# Side-chain choices in a minibinder against N-acetylglutamate synthase

An exposed strand edge offers backbone hydrogen bonds, but a partner that pairs with it must also accommodate the side chains on either side. On this target, an acetyltransferase (N-acetylglutamate synthase) from Pseudomonadota, those include aliphatic groups that favor burial and charged groups that are costly to remove from water.

Target sequence: MGYEASEALVVRKLAILAAQAGDNVLLAEVDGRVASVISLHVLELFRAEGRIGRITSLVVDAGQRGRGVGEALVAAADRFFTGQGCVRAEVTSGDHRPAAHAFYAAQGYAPDERRFLKRYVGLNVQQSG

Starting minibinder, 63 residues: MRRKTFLERILTPDGYIYRFRVENDDGVMEVKVQVLKNSNDEKSPLLQGVLRFLLRNFDFLFN

Structure prediction before any mutation:
């Protein structure tokens, strides 16, 4: 299922995000080539004024890392979120890497230790590791 | 020292472009950030570039 299943998944995810108001994918080009992509979501809050922004992925090509491309994408995300009326932003990716924590902290994110997670089990059972 | 400067936001028929200048130890580069929400058909060069990027980074993004 390698490349063709991967392509189908990617095409479907892009179409879903393009169809939803308030969600977006931003891309960064350096020298005419795509070097980084970030996925953004905007959530309306029922019991509070304003919205929240959420980053669910940020990926920088290996050859472009450490050069400021990710920082530029997060800065563009800030402009997107504030333009959408967001009062804060959250990031839900990168918790397995200490460098990601340092990166987001440098962009003004602070850890939030009160998050709870519930996993709904499907056909794929996590292996104990 | 790394410095990032927002230069401008440009409205195009396909959406917005954000331009940044990034200064780092290796010199100066321009980073162009675009919104991938748009109007073009699936054969657009921008969409194809994003697709190739996502596929070459698939294990990181989708595993």
């Amino acid at each position: 299922m390698g490349y063709e299943a991967s392509e189908a998944l990617v095409v479907r995810k892009l179409a879903i995000l393009a169809a939803q108001a308030g969600d977006n994918v931003l891309l960064a080009e350096v020298d005419g080539r795509v070097a980084s992509v970030i996925s953004l979501h905007v959530l309306e809050l029922f019991r509070a004024e304003g919205r929240i922004g959420r980053i669910t992925s940020l990926v920088v090509d290996a050859g472009q890392r450490g050069r400021g491309v990710g920082e530029a994408l997060v800065a563009a995300a800030d402009r997107f979120f504030t333009g959408q009326g967001c009062v804060r932003a959250e990031v839900t990716s990168g918790d397995h890497r200490p460098a990601a924590h340092a990166f987001y902290a440098a962009q003004g994110y602070a850890p939030d230790e009160r998050r709870f997670l519930k996993r709904y089990v499907g056909l794929n059972v996590q292996q104990s590791g | 020292m790394r410095r990032k400067t927002f230069l401008e936001r440009i409205l195009t028929p396909d959406g917005y472009i954000y331009r940044f200048r990034v200064e780092n130890d290796d010199g100066v580069m321009e980073v162009k950030v675009q919104v991938l929400k748009n109007s073009n058909d699936e054969k657009s060069p921008l969409l194809q570039g994003v697709l190739r990027f996502l596929l070459r980074n698939f294990d990181f993004l989708f595993n």

All structures and effects on binding were computed with a model, not measured. Each variant was made from, and compared with, the best design so far, called the incumbent. Every mutation was in the binder.

## Arginine 56 to valine

Arg56, in the binder's first helix, formed a salt bridge with target Asp61 and a hydrogen bond to the backbone of target Val34. Per the model, binding after the mutation moved neither up nor down. Valine made no lasting contact, suggesting that these polar links had contributed little net benefit. The incumbent stayed.

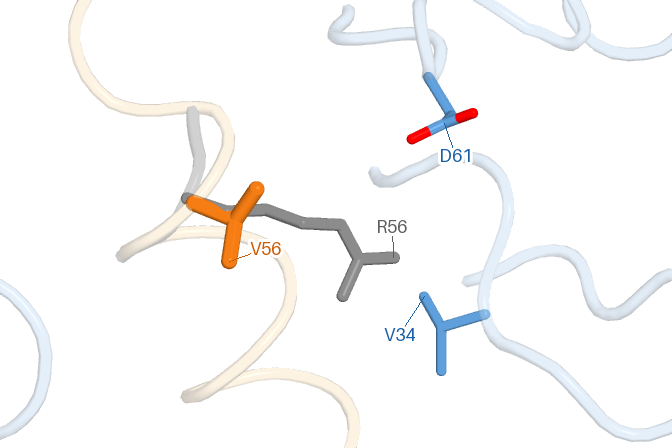
Arginine 56 to valine, with the old side chain gray, the new one orange, and target Val34 and Asp61 blue. Dashes in these pictures mark polar contacts in a single prediction; the text follows the consensus of the predictions, so the two can differ.

## Leucine 36 to valine and asparagine 57 to lysine

Leu36, in the third strand, paired with the backbone of target Val25 and touched Val25 and Leu27. Loop residue Asn57 touched target Val59 and hydrogen-bonded to Asp61. The mutations made for an essentially unchanged binder in the prediction and were not kept. Val36 preserved the pairing and bonded to target Asn24 but lost Leu27, while Lys57 formed a salt bridge with target Asp61. Gains and losses may have cancelled.

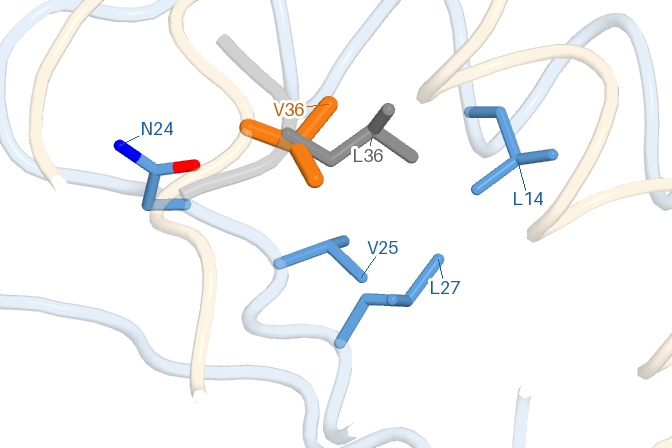
Leucine 36 to valine, with target Leu14, Asn24, Val25 and Leu27.

## Lysine 32 to proline and phenylalanine 60 to asparagine

Lys32, in the third strand, met target Glu29 through packing, a backbone hydrogen bond and a salt bridge. Phe60, in the second helix, rested on target Val59. The computed verdict was detrimental, and the incumbent stayed. Pro32 lost the salt bridge, and Asn60 only grazed target Arg65 and Arg97. Either mutation could have been responsible.

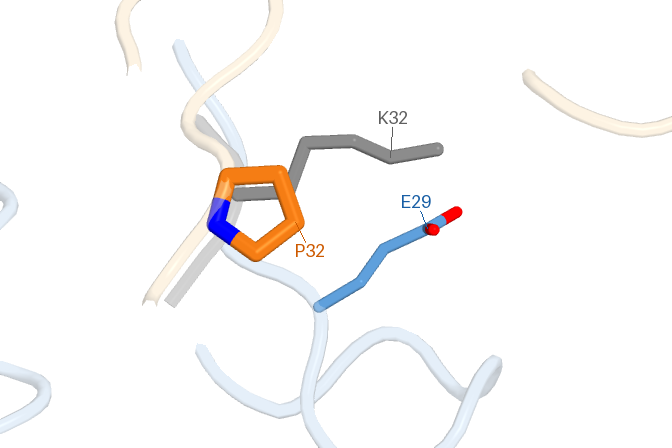
Lysine 32 to proline, with target Glu29.

## Lysine 32 to proline and lysine 37 to arginine

Lys32, the partner of target Glu29, was now mutated alongside Lys37, a loop residue that brushed target Ala18. Predicted binding stayed put, as did the incumbent. Arg37 found no stable partner, and Pro32 kept the backbone bond, which proline can accept but not donate. This pointed to Asn60 as the likelier liability in the preceding variant, without isolating it.

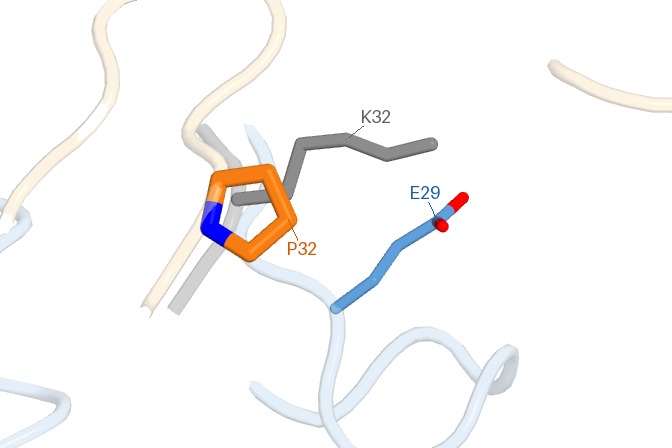
Lysine 32 to proline, beside target Glu29.

## Valine 31 to arginine and glycine 49 to tryptophan

Val31, in the third strand, lay against target Ala72, while Gly49, in the first helix, scarcely reached target Val34. Under these mutations, predicted affinity fell sharply, and the variant was discarded. The model could not place the binder reliably. Either large side chain might have crowded the interface.

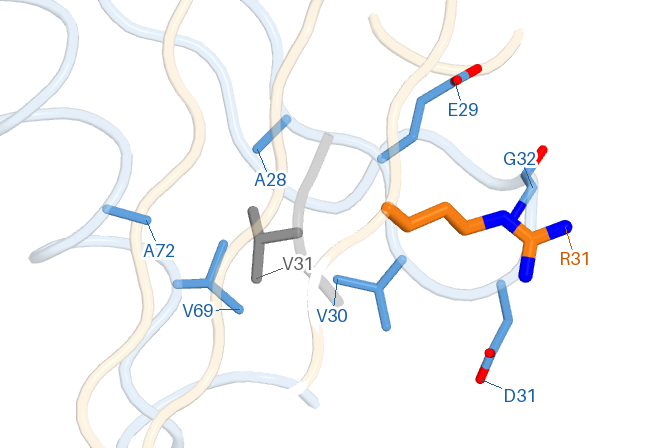
Valine 31 to arginine, overlaid on the incumbent's pose, with target Ala28, Val30, Val69 and Ala72.

## Leucine 46 to valine and leucine 55 to proline

In the first helix, Leu46 touched target Leu27, and Leu55 touched target Tyr3, Glu7 and Val10. The pair greatly destabilized the modelled complex and was dropped. No dependable binding geometry emerged. Proline lacks the amide hydrogen that a helix needs, making it the likelier cause, although the shorter valine may have contributed.

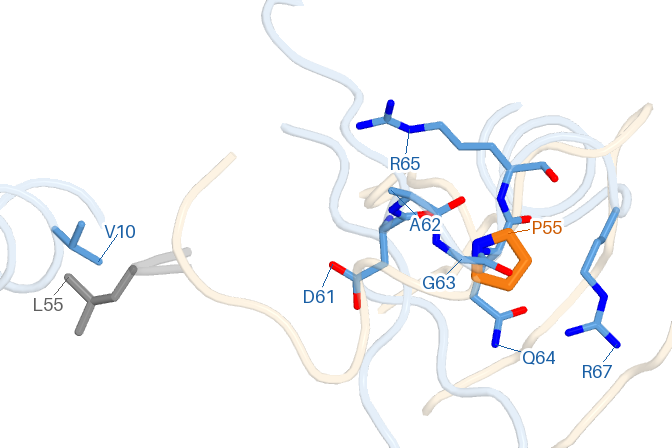
Leucine 55 to proline, overlaid on the incumbent's pose, with target Val10, Asp61, Arg65 and Arg67.

## Leucine 46 to phenylalanine and phenylalanine 60 to lysine

Leu46 lay on target Leu27, and Phe60 on target Val59. According to the model, binding shifted in neither direction, so the incumbent remained. Phe46 reached target Leu27 and Glu29, and Lys60 still touched target Val59 despite approaching the like charge of Arg65. Lysine's aliphatic stem may have partly replaced the ring.

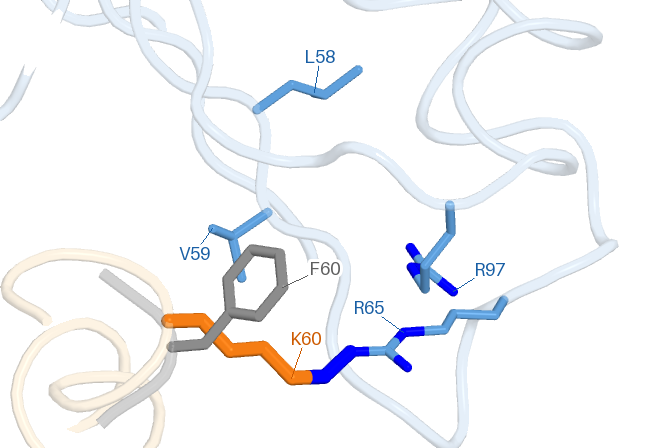
Phenylalanine 60 to lysine, with target Leu58, Val59, Arg65 and Arg97.

## Leucine 46 to tyrosine and leucine 54 to serine

Leu46 contacted target Leu27, while Leu54, further along the helix, sat among target Val10, Leu14 and Val37. The mutations made for a far worse predicted binder and were rejected. Its placement was too uncertain for contacts to be read. Since an aromatic ring had been tolerated at position 46, the likelier problem was a small, polar serine facing a hydrophobic patch.

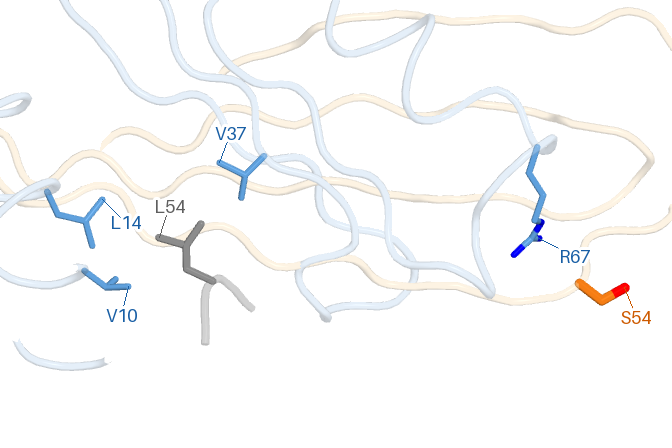
Leucine 54 to serine, overlaid on the incumbent's pose, with target Val10, Leu14, Val37 and Arg67.

## Glutamine 34 to lysine and asparagine 57 to glutamine

Gln34, in the third strand, paired with and packed against target Leu27 and hydrogen-bonded to Glu29. Asn57 contacted target Val59 and Asp61. The model's verdict was beneficial, and this variant became the incumbent.

Lys34 retained the pairing and formed a salt bridge with target Glu29, while Gln57 kept its predecessor's contacts. Binder Arg56 lost its polar links, and binder Phe58 left target Ser6. Charge complementarity beside the paired strands plausibly explained the gain, though neither mutation was tested alone.

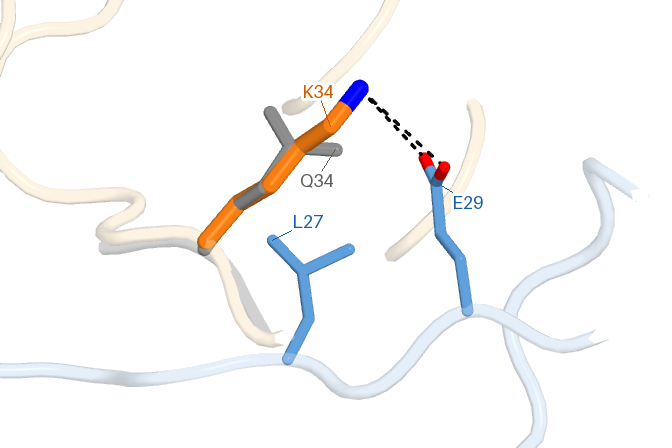
Glutamine 34 to lysine, with target Leu27 and Glu29.

## Lysine 32 to serine

In the new incumbent, Lys32 held target Glu29 only through a backbone hydrogen bond. With serine, predicted binding went down, so lysine stayed. The backbone bond survived, and contacts shifted around the binder's second helix. The local contacts did not explain the loss, nor did charge alone, since uncharged proline had been tolerated in an earlier background.

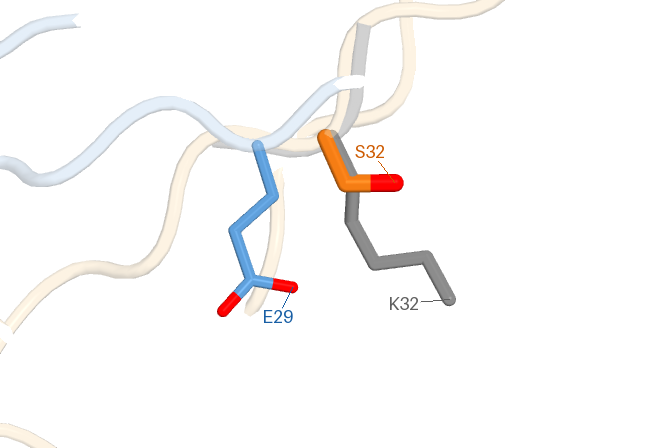
Lysine 32 to serine, with target Glu29.

## Tyrosine 18 to glutamate

Tyr18, in the second strand, leaned on target Ala76 and Arg79. Under this mutation, modelled affinity rose, and Glu18 was carried forward. It gave up target Ala76 but formed a salt bridge with Arg79. Binder Arg9 also lay near that target arginine now, so the carboxylate probably suited a positively charged neighborhood better than the ring had.

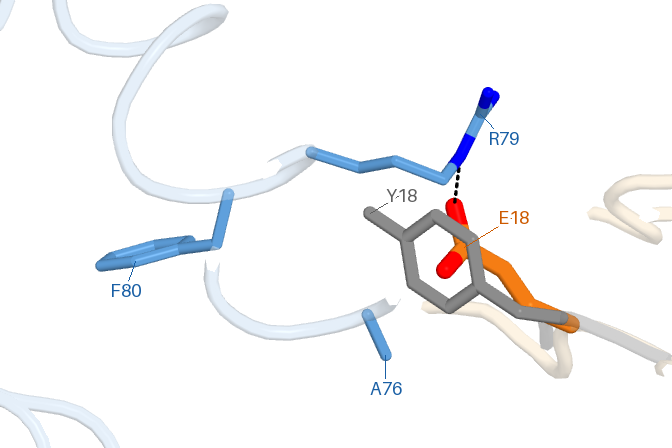
Tyrosine 18 to glutamate, with target Ala76, Arg79 and Phe80.

## Phenylalanine 58 to glutamate

Phe58, in the second helix, had no persistent target contact by this stage. The mutation left the predicted stability of the complex about the same and was not adopted. Glutamate was equally unengaged, which probably explained why so large a chemical change mattered so little.

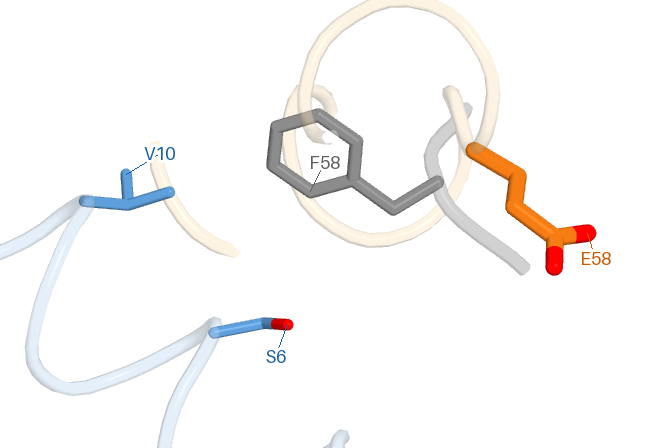
Phenylalanine 58 to glutamate, with target Ser6 and Val10.

## Valine 22 to isoleucine

Val22, in the second strand, sat against target Gly68. Per the model, binding neither rose nor fell, and valine stayed. Isoleucine touched the same glycine, so its extra carbon apparently found little more to bury.

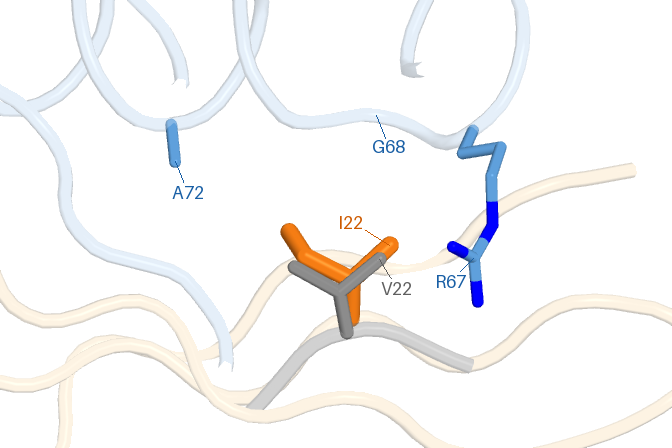
Valine 22 to isoleucine, with target Arg67, Gly68 and Ala72.

## Methionine 29 to phenylalanine and glutamate 30 to phenylalanine

In the third strand, Met29 contacted target Arg67, and Glu30 skimmed target Glu29 and Val30. The mutations made for a comparable predicted binder and were not retained. Phe29 additionally reached target Val30 and Val69, while Phe30 remained peripheral. Broader contact alone was evidently not enough.

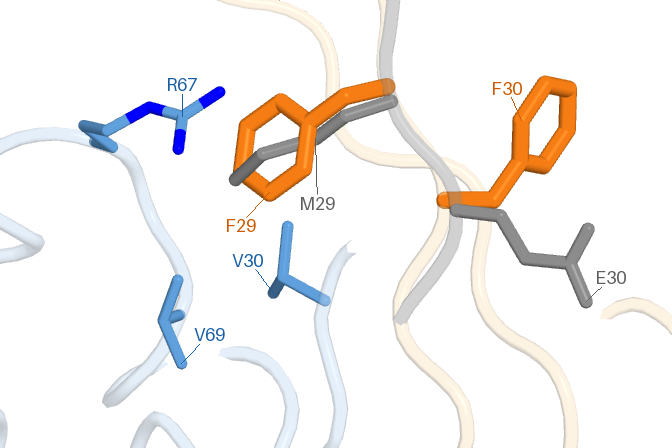
Methionine 29 and glutamate 30 to phenylalanine, with target Val30, Arg67 and Val69.

## Glutamate 18 to threonine and valine 31 to phenylalanine

Glu18 formed the salt bridge with target Arg79, and Val31 fitted against target Ala28 and Ala72. The computed verdict was strongly detrimental, and the incumbent stood.

Thr18 hardly reached target Arg79. Phe31 contacted target Val30, Val69 and Ala72, while binder Lys4 lost its packing against target Glu71 and Ala75. The missing salt bridge and a bulky ring displacing the sheet could both have contributed.

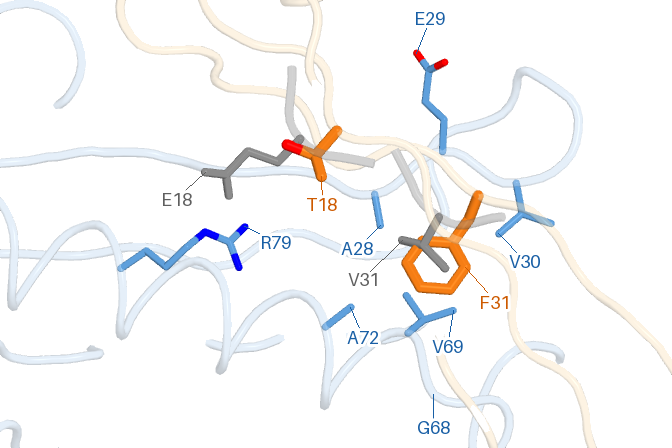
Valine 31 to phenylalanine and glutamate 18 to threonine, with target Ala28, Val30, Val69, Ala72 and Arg79.

## Tyrosine 16 to asparagine and valine 33 to histidine

Tyr16, in the second strand, lightly touched target Leu26 and Phe80. Val33, in the third, nestled among target Leu26, Leu73 and Ala76. Predicted binding dropped steeply, and neither mutation was kept. The model settled on no reliable arrangement. A larger, polar histidine in that nonpolar cluster was the likelier cause, though losing tyrosine might also have weakened the binder's sheet.

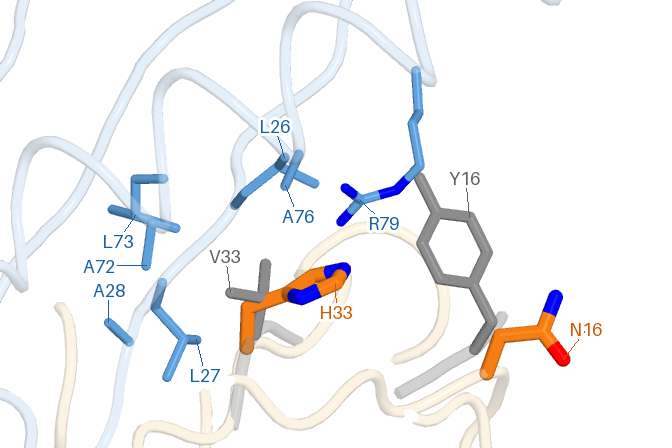
Valine 33 to histidine and tyrosine 16 to asparagine, with target Leu26, Ala28, Leu73 and Ala76.

## Arginine 2 to asparagine and leucine 51 to methionine

Loop residue Arg2 lay along target Gly66 and Arg67, bonded to the Gly66 backbone and formed a salt bridge with Glu71. Leu51, in the first helix, touched target Val10 and Val11. Under these mutations, expected affinity held steady, leaving the incumbent in place. Asn2 hydrogen-bonded to target Gly66 and Glu71, and Met51 retained target Val11, so each seemed an adequate substitute.

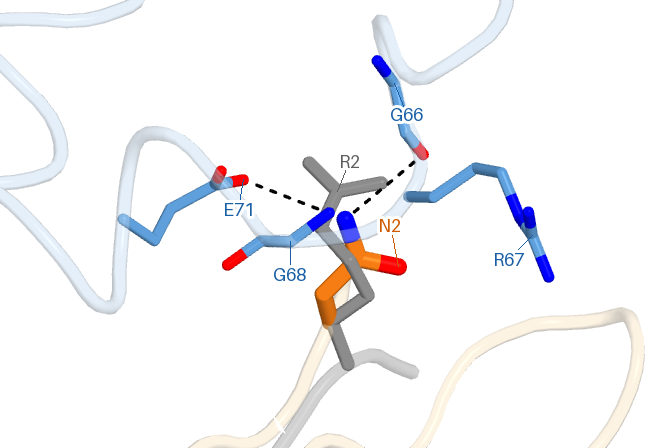
Arginine 2 to asparagine, with target Gly66, Arg67, Gly68 and Glu71.

## Lysine 4 to valine and leucine 47 to phenylalanine

Lys4, in the first strand, rested against target Glu71 and Ala75, and Leu47, in the first helix, against target Leu14. The pair stabilized the modelled complex and was carried forward.

Val4 touched target Glu71 and Ala72, and Phe47 spanned target Val11 and Leu14. Binder Asn38 gained a backbone bond with target Ala18 and contact with Ala19, while binder Glu42 reached target Val11. Valine's preference for strands and the ring's wider coverage were both plausible causes, but could not be separated.

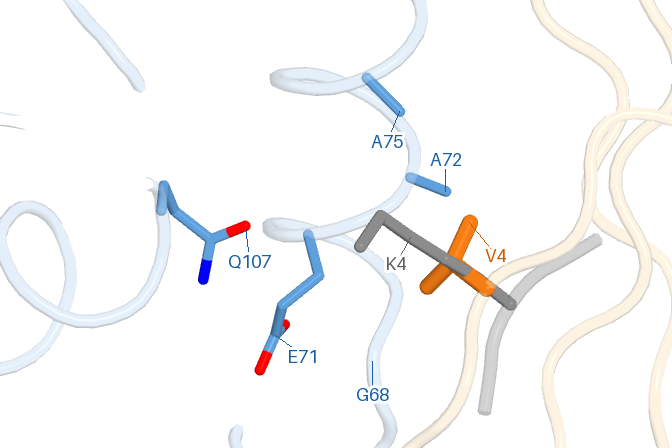
Lysine 4 to valine, with target Gly68, Glu71, Ala72 and Ala75.

## The resulting design and the target's preferences

The best design combined lysine 4 to valine, tyrosine 18 to glutamate, glutamine 34 to lysine, leucine 47 to phenylalanine and asparagine 57 to glutamine. It was predicted to bind far better than the start, with a confidently modelled interface.

Final sequence: MRRVTFLERILTPDGYIERFRVENDDGVMEVKVKVLKNSNDEKSPLFQGVLRFLLRQFDFLFN

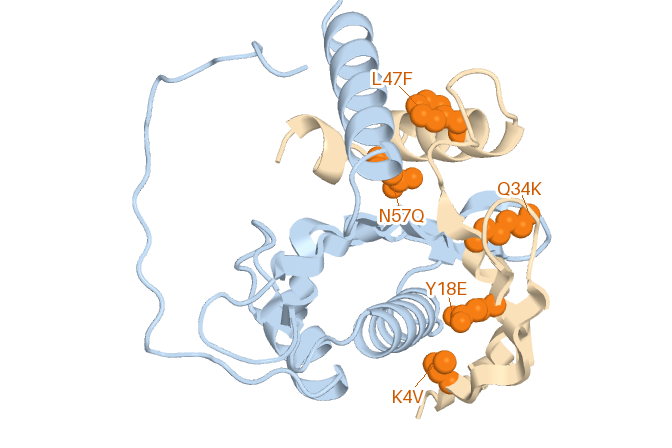
The final complex, with the target pale blue, the binder pale orange and the side chains that differ from the start as orange spheres.

The predictions favored a binder strand whose positions 32, 34 and 36 paired with the backbone of target Glu29, Leu27 and Val25. Beside it, they favored compact nonpolar side chains at binder positions 31 and 33, and a hydrophobic helix face comprising Phe47, Val50, Leu51, Phe53 and Leu54. Valine at binder position 4 was favored together with Phe47.

Charge was rewarded selectively. The clearest case was binder Glu18 opposite target Arg79, followed by binder Lys34 opposite target Glu29, which arrived with Gln57. Lysine was also preferred to serine at binder position 32, whereas positions 2, 22, 29, 56 and 58 tolerated the substitutions tried.

The predictions disfavored bulk at binder positions 31 and 49, polar groups at 33 and 54, and proline at 55, although each of these cautions was inferred from paired mutations.